# Designing a minibinder against a bacterial PadR domain

The target is a bacterial protein containing the N-terminal domain of a PadR transcription regulator.

Target sequence: MEDLMFLGLLQGGPKHGYEIKKEINNVVSQFTGINIKSVYYPLKKLEEKGMVSKRAGRAGRRPEKYVYRVTKKGKEEFTKLLNKNFLILQRPYLNIDLSLYFLQYVDPKIVKRRLENRLNGLRKIKVWAENREKTLQREKALYHMIAITEHTLEVMKFEIRFTEKLIKQFV

Starting binder, 82 residues: DEKIIEDYTDVARVASDMGRGFALSFAKQLMPQYTDDQLSGLADSLLDIAQGVAKGDEKLSDKAAVRKAVRKAVDDYKAAVN

The two are predicted to dock like this:
């Protein structure tokens, strides 16, 4: 997933490391939860594989910032990873299932309170996704960009219904 | 402001994999007149709170503590930009 993300961010042209970091942390993190402190090691690994190249410096000046560019090999790897990514079915491993598996060790009063806290948070995330969808529609975003937010919204609707069901079962 | 602070408090207490962009979106709700760059510090502070909750930071052990931390981050940021 990291290689796909970094190579994808460079498909539109060369970028400084700080631009890559900003796009990941400000945009991609909204739907992936990925947060990075440094792009150095991931980009260094890609450079060592021949997937990206970097340039530094300005004519007659000390190097100031590295600019990263995808190579031909990197473009080929991106296409391979992207096509493969459509076919990878990840089994969802939801944290709540582990809590349910060990539920006999939790005070029933605490279980209800924790589920109510979860439900409140899920409802707030649902509202966020609804507002994001409206913004993208107003901006006339292409459907494939809206679809990411629609996917989040459907997951939140499901999680809310499931959490409500759990609360009813353990009252 | 209080509604948004309460909303973020509820989300921070349950979203262990929160991304910075999500925290930034809440910062923008509080101060829609500011750019992403201007809100960077607030977004970082809000993310730190959520990550602290996820790690089990004792100072963030209940809703009131988390709300207080969120409000402080907002108030500190507002003071710094005035």
């Amino acid at each position: 997933m990291e290689d796909l993300m970094f190579l994808g961010l460079l498909q539109g042209g060369p970028k400084h490391g700080y631009e890559i970091k900003k796009e990941i942390n400000n945009v991609v993190s909204q739907f992936t939860g990925i947060n990075i402190k440094s792009v150095y090691y991931p980009l260094k690994k890609l450079e060592e594989k021949g997937m990206v190249s970097k340039r530094a410096g300005r004519a007659g000046r000390r190097p100031e910032k590295y600019v990263y560019r995808v190579t031909k090999k990197g473009k080929e790897e991106f296409t391979k990873l992207l096509n493969k990514n459509f076919l990878i079915l990840q089994r969802p491993y939801l944290n709540i299932d582990l809590s349910l598996y060990f539920l006999q060790y939790v005070d029933p009063k605490i279980v209800k309170r924790r589920l109510e806290n979860r439900l409140n948070g899920l409802r707030k995330i649902k509202v966020w996704a609804e507002n994001r969808e409206k913004t993208l529609q107003r901006e006339k975003a292409l459907y494939h960009m809206i679809a990411i937010t629609e996917h989040t919204l459907e997951v939140m609707k499901f999680e809310i219904r499931f959490t409500e069901k759990l609360i009813k079962q353990f009252v | 402001d209080e509604k948004i602070i309460e909303d973020y408090t509820d989300v921070a207490r349950v979203a262990s994999d929160m991304g910075r962009g999500f925290a930034l979106s809440f910062a923008k709700q509080l101060m829609p007149q500011y750019t992403d760059d201007q809100l960077s510090g607030l977004a970082d502070s809000l993310l730190d709170i959520a990550q602290g909750v996820a790690k089990g930071d004792e100072k963030l052990s209940d809703k009131a503590a988390v709300r207080k931390a969120v409000r402080k981050a907002v108030d500190d940021y507002k003071a710094a930009v005035n």

The target's site combines a polar stretch, from Lys22 to Asn35, with a helical surface bearing Lys124, Ile125 and Trp128. All structures here are predictions, and every verdict on binding is computed from them rather than measured.

Each step mutates the reference, the best binder so far.

## Contacts along the first two helices

### Step 1

Problem: Binder Tyr8 has no lasting contact, Gly19 grazes target Ser29, Gly33 and Asn35, and Asp36 grazes target Asn26. What do p.Tyr8Phe, p.Gly19Ile and p.Asp36Asn do?

Solution: They are predicted to weaken binding and are dropped. No reliable pose emerges; branched isoleucine may strain a loop suited to glycine.

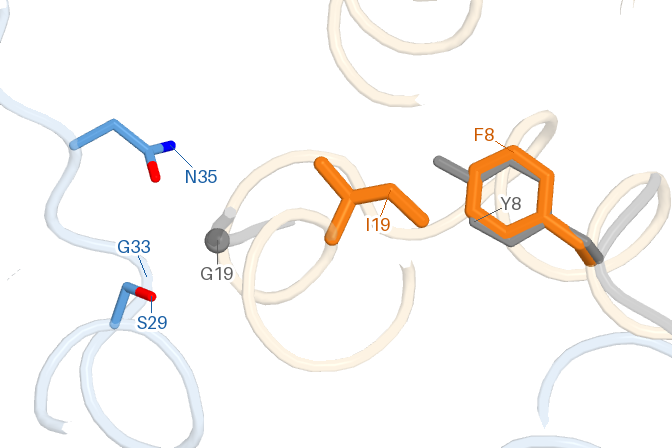
Mutations p.Gly19Ile and p.Tyr8Phe are overlaid on the earlier pose with target Ser29, Gly33 and Asn35 (old side chains gray, new orange, target blue). The close-ups each come from a single predicted structure, whose polar contacts are dashed; the text goes by what most predictions agree on, which may be fewer bonds.

### Step 2

Problem: Binder Asp10 forms a salt bridge with target Lys124, Ser25 hydrogen-bonds to and rests on target Trp128, and Ser16 lacks a partner. How do p.Asp10Thr, p.Ser16Ala and p.Ser25Phe fare?

Solution: The variant is far inferior by the score, so the reference stays. Its placement is uncertain, plausibly because threonine lacks the charge and phenylalanine the hydroxyl.

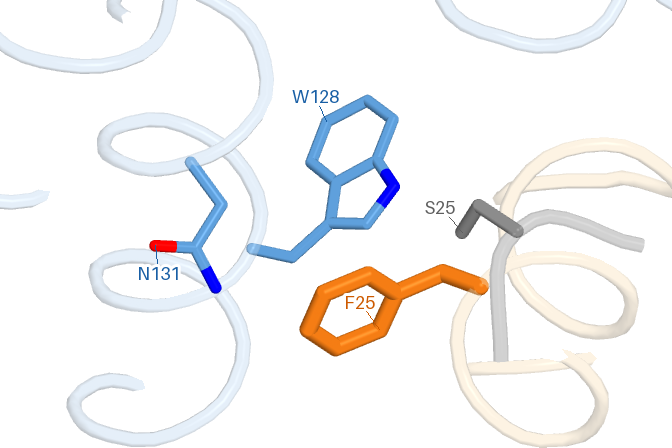
Mutation p.Ser25Phe with target Trp128 and Asn131.

### Step 3

Problem: Binder Glu6 brushes target Lys124, Val14 lies against target Arg118 and Gly121, and the Gly21 backbone hydrogen-bonds to target Asn25 and Ser29. What follows from p.Glu6Leu, p.Val14Gln and p.Gly21Phe?

Solution: A much weaker binder is expected, and the set is discarded. It docks unreliably; a ring at position 21 probably obstructs the close backbone approach.

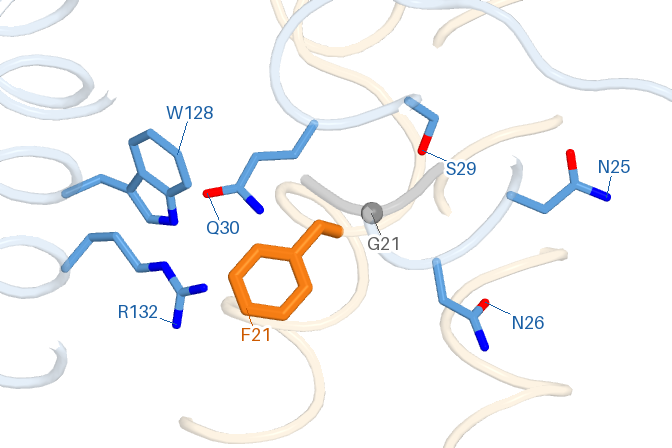
Mutation p.Gly21Phe with target Asn25, Asn26, Ser29, Gln30, Trp128 and Arg132.

### Step 4

Problem: Binder Leu24 leans on target Asn26, Phe26 skims target Trp128, and Asp37 pairs with target Lys22. What about p.Leu24Phe, p.Phe26Asn and p.Asp37Ser?

Solution: These are expected to reduce affinity and are left behind. No dependable pose explains why, though losing the Phe26 ring could loosen hydrophobic packing.

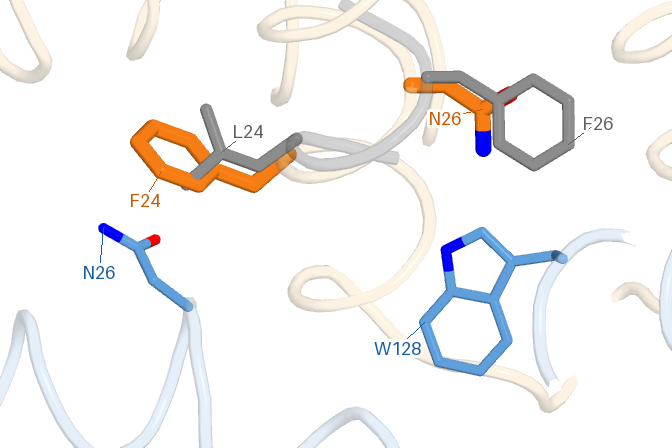
Mutations p.Leu24Phe and p.Phe26Asn with target Asn26 and Trp128.

### Step 5

Problem: Binder Asp10 pairs with target Lys124, which Glu6 grazes, and Arg13 brushes target Asn117. What is the effect of p.Glu6Leu, p.Asp10Asn and p.Arg13Glu?

Solution: The trio is expected to hurt greatly and is rejected. The pose is unresolved, but removing two acids near target Lys124 is a plausible cause.

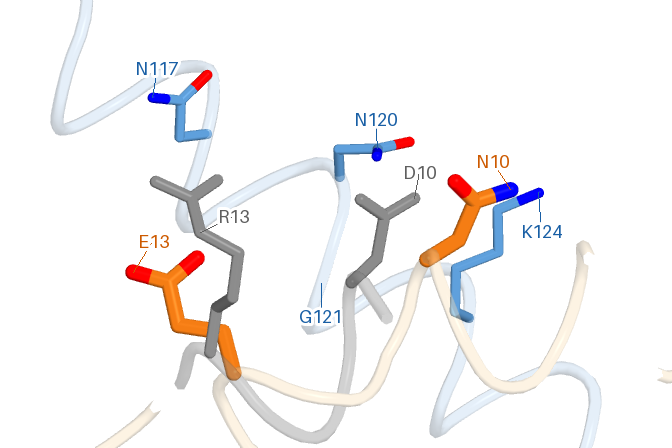
Mutations p.Asp10Asn and p.Arg13Glu with target Asn117, Asn120, Gly121 and Lys124.

### Step 6

Problem: Binder Val14 meets target Arg118 and Gly121, while Gln29 has no stable partner. Binder Arg20 rests on target Asn25, hydrogen-bonds to Asn26 and makes backbone bonds to Ser29 and Asn35. How do p.Val14Ile, p.Arg20Lys and p.Gln29Lys compare?

Solution: They are inferior by the score, and the reference stands. No trustworthy pose forms; lysine keeps arginine's charge but may not reproduce its hydrogen bonding.

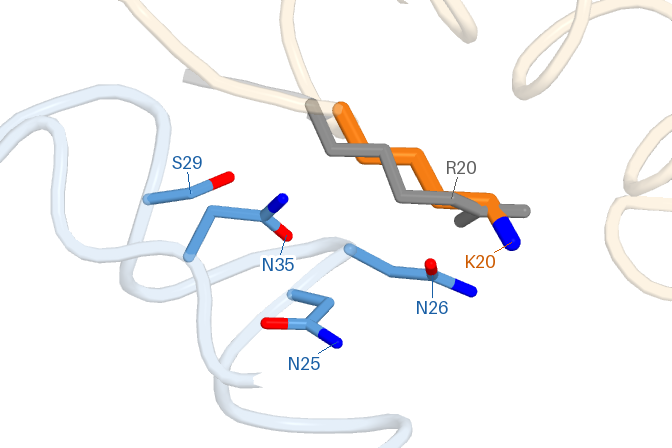
Mutation p.Arg20Lys with target Asn25, Asn26, Ser29 and Asn35.

## The connecting loop and its neighbours

### Step 7

Problem: Binder Asp1 makes no lasting contact, Arg13 grazes target Asn117, and the Met18 backbone bonds to target Asn35. What do p.Asp1Asn, p.Arg13Met and p.Met18Trp bring?

Solution: They are predicted to strengthen binding, and all enter the reference. Binder Trp18 trades the backbone bond for packing against target Ile125, and Met13 brushes target Arg114 and Asn117. Binder Ser25 gains target Gln30, and Gln29 settles on target Trp128, bonding to its backbone, while Val11 leaves target Lys124. The indole may bury more hydrophobic surface, although its contribution is not isolated.

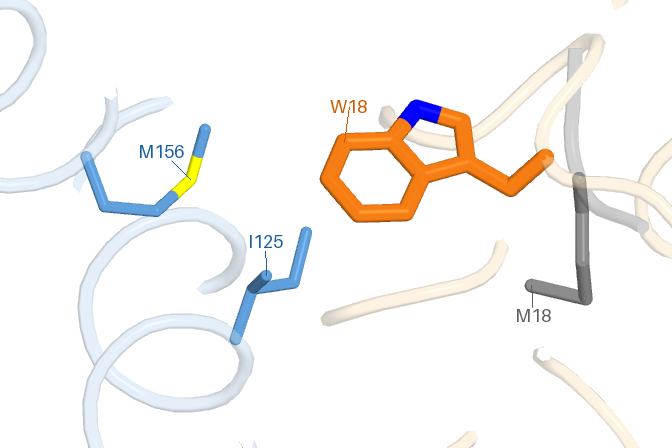
Mutation p.Met18Trp with target Ile125 and Met156.

### Step 8

Problem: Binder Val14 sits against target Arg118 and Gly121, while Asp17 and Gly19 skim the target's Gly33 region. What happens with p.Val14Ile, p.Asp17Asn and p.Gly19Leu?

Solution: Affinity is expected to fall sharply, and none is kept. Docking is uncertain; extra bulk at 14 or 19 may crowd the target.

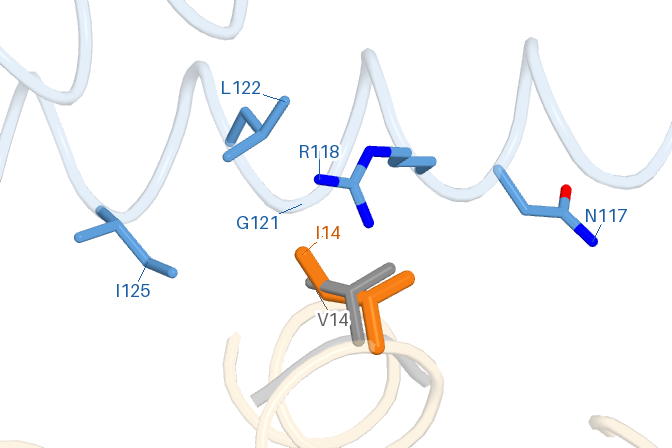
Mutation p.Val14Ile with target Asn117, Arg118, Gly121, Leu122 and Ile125.

### Step 9

Problem: Binder Gly19 grazes target Ser29, Gly33 and Asn35. Binder Ser25 and Gln29 both touch and hydrogen-bond to target Trp128; Ser25 also meets target Gln30, and Gln29 bonds to target Asn131. How do p.Gly19Asn, p.Ser25His and p.Gln29Phe perform?

Solution: They are predicted to weaken binding greatly and are dropped. Binder Asn19 meets target Ser29, but His25 retains only packing on target Trp128, Phe29 disengages, and Arg20 loses target Asn35. The missing hydrogen bonds probably matter.

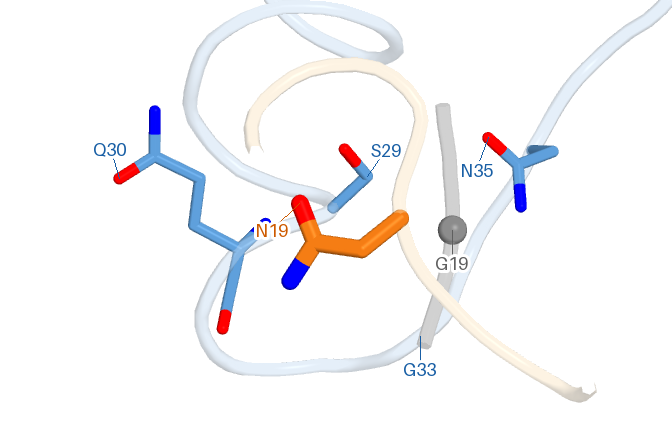
Mutation p.Gly19Asn with target Ser29, Gln30, Gly33 and Asn35.

### Step 10

Problem: Binder Val11 rests on target Ile125, Ala15 grazes it, and Gln29 bonds to target Trp128 and Asn131. What comes of p.Val11Ile, p.Ala15Ile and p.Gln29Leu?

Solution: Far inferior by the score, this variant is set aside. Binder Ile11 adds target Lys124 and Asp10 bonds to target Asn120, but Ile15 and Leu29 have no lasting contact, and Ser25 loses target Gln30. Leucine's inability to replace the amide's bonds may contribute.

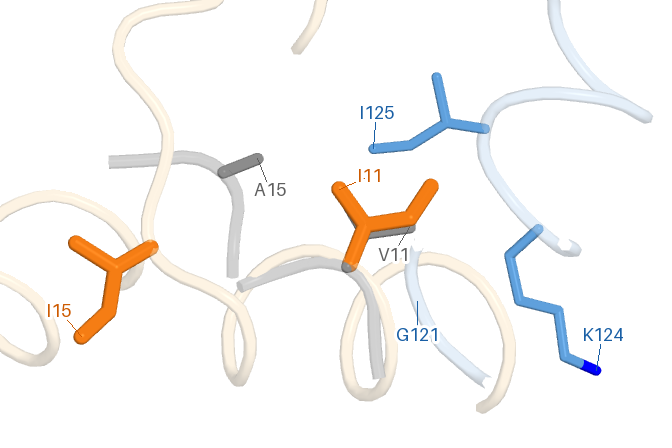
Mutations p.Val11Ile and p.Ala15Ile with target Gly121, Lys124 and Ile125.

### Step 11

Problem: Binder Ala15 skims target Ile125, Arg20 engages target Asn25, Asn26 and Asn35, and Ser25 meets target Gln30 and Trp128. What do p.Ala15Ile, p.Arg20Ser and p.Ser25Tyr change?

Solution: The result is expected to be a weaker binder and is not kept. Binder Ser20 bonds to target Asn25 and Asn35 but misses Asn26. Binder Tyr25 rests on target Trp128 and bonds to Asn131, while Gln29 loses Trp128; Val11 and Ile15 both miss target Ile125. The larger side chains may push their neighbours away.

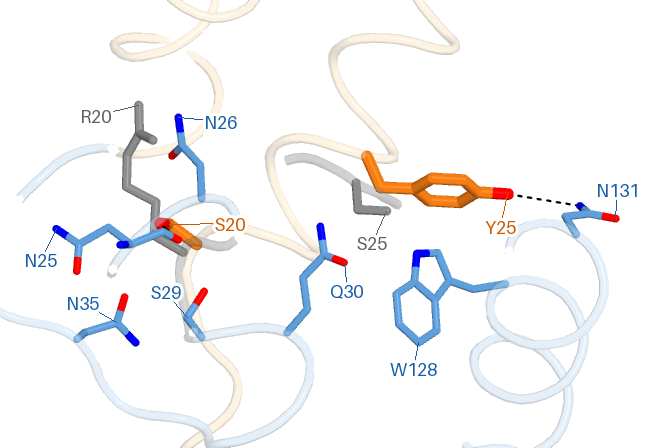
Mutations p.Arg20Ser and p.Ser25Tyr with target Asn25, Asn26, Ser29, Gln30, Asn35, Trp128 and Asn131.

## The rim and the supporting helices

### Step 12

Problem: Binder Glu6 brushes target Lys124; Tyr77 and Lys78 have no steady target partner. How do p.Glu6Asp, p.Tyr77Phe and p.Lys78Tyr fare?

Solution: They are expected to enhance affinity and join the reference. The mutated positions gain no contacts. Binder Gln29 adds packing on target Asn131, while Val11, Val14 and Asp37 lose target Ile125, Arg118 and Lys22, respectively. These shifts do not readily explain the gain.

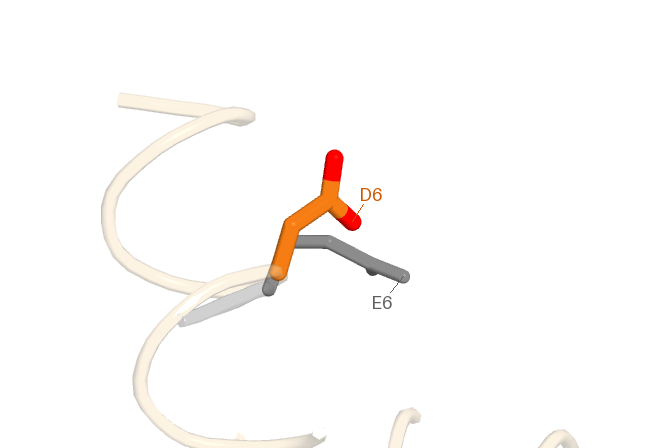
Mutation p.Glu6Asp, with no target residue close enough to draw.

### Step 13

Problem: Binder Ala23 and Lys55 make no lasting target contact, and Ser61 grazes target Arg114. What follows from p.Ala23Phe, p.Lys55Asn and p.Ser61Asp?

Solution: The variant is superior by the score and becomes the reference. Unchanged contacts leave the reason open; Asp61 might attract target Arg114, or Phe23 might firm up the binder's fold.

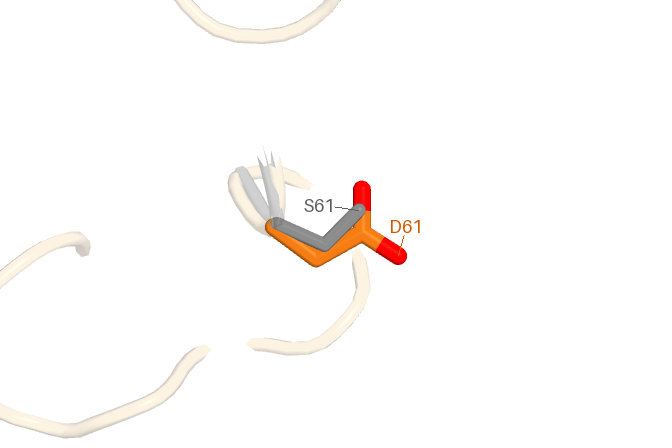
Mutation p.Ser61Asp, with no target residue near enough to show.

### Step 14

Problem: Binder Asp7 packs against and salt-bridges target Lys124, Asp17 skims target Gly33, and Phe22 lies on target Ile125 and Trp128. What about p.Asp7Pro, p.Asp17Glu and p.Phe22Tyr?

Solution: These are expected to hurt badly, so the reference stays. No credible pose remains. Proline removes a charge and may distort the helix, while tyrosine's hydroxyl may suit the hydrophobic patch poorly.

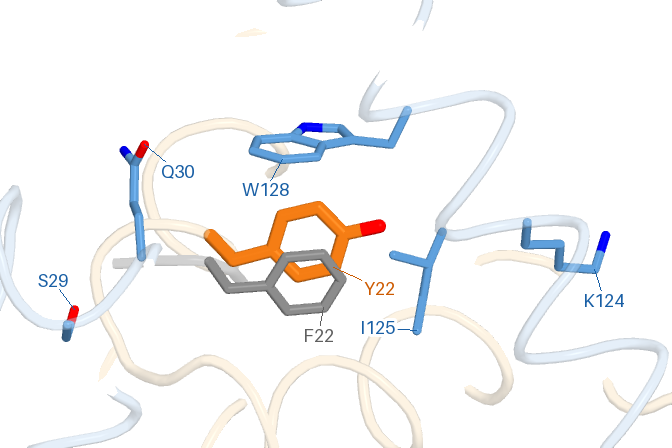
Mutation p.Phe22Tyr with target Ser29, Gln30, Lys124, Ile125 and Trp128.

### Step 15

Problem: Binder Asp17 and Gly19 graze the target's Gly33 region, and Leu47 brushes target Asn35. What do p.Asp17Glu, p.Gly19Arg and p.Leu47Ala do?

Solution: They are predicted to weaken binding and are discarded. Binder Arg19 touches and bonds to target Gly33, Glu17 skims target Thr32 and Gly33, and Val11 regains target Lys124. However, binder Ala47 and Arg20 lose target Asn35, perhaps because the loop shifts without its glycine.

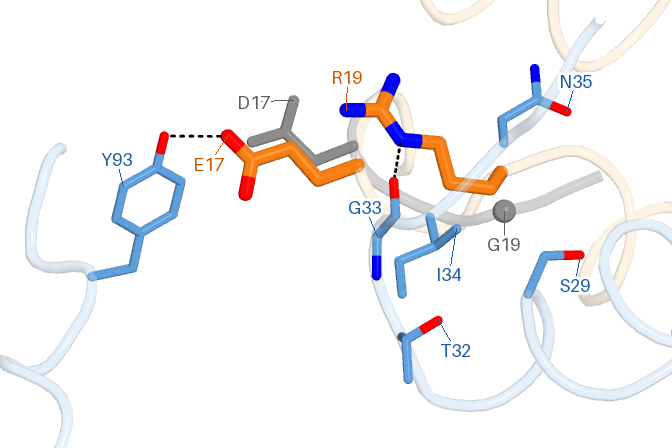
Mutations p.Gly19Arg and p.Asp17Glu with target Ser29, Thr32, Gly33, Ile34, Asn35 and Tyr93.

## The whole interface

The best design carries the mutations of steps 7, 12 and 13. It is far superior to the start by the score, with a confidently predicted interface.

Final binder: NEKIIDDYTDVAMVASDWGRGFFLSFAKQLMPQYTDDQLSGLADSLLDIAQGVANGDEKLDDKAAVRKAVRKAVDDFYAAVN

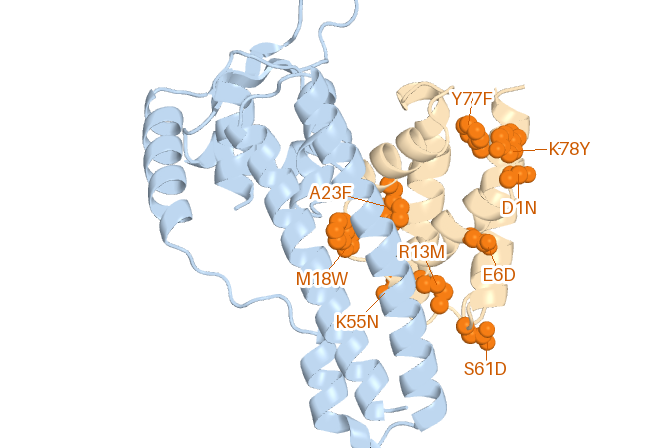
The final complex shows the target in pale blue, the binder in pale orange and changed side chains as orange spheres.

The predictions favor acidic binder residues at 7 and 10 beside target Lys124. They favor aromatics on the hydrophobic patch: binder Trp18 against target Ile125, Thr152 and Met156, Phe22 against Ile125 and Trp128, and Phe26 against Lys124 and Trp128. Binder Met13 covers target Asn117, and compact Val14 fits against target Gly121.

On the polar side, they favor binder Arg20 bonding to target Asn26 and Asn35, Leu24 resting on target Asn26, and Gly21 allowing backbone bonds to target Asn25 and Ser29. Small, polar binder Ser25 and the amide of Gln29 secure target Trp128 and Asn131.

Because mutations come in groups, individual preferences remain inferences. The predictions argue against enlarging binder positions 14, 19, 21 or 25, removing the acids at 7 or 10, and replacing Arg20 or Gln29.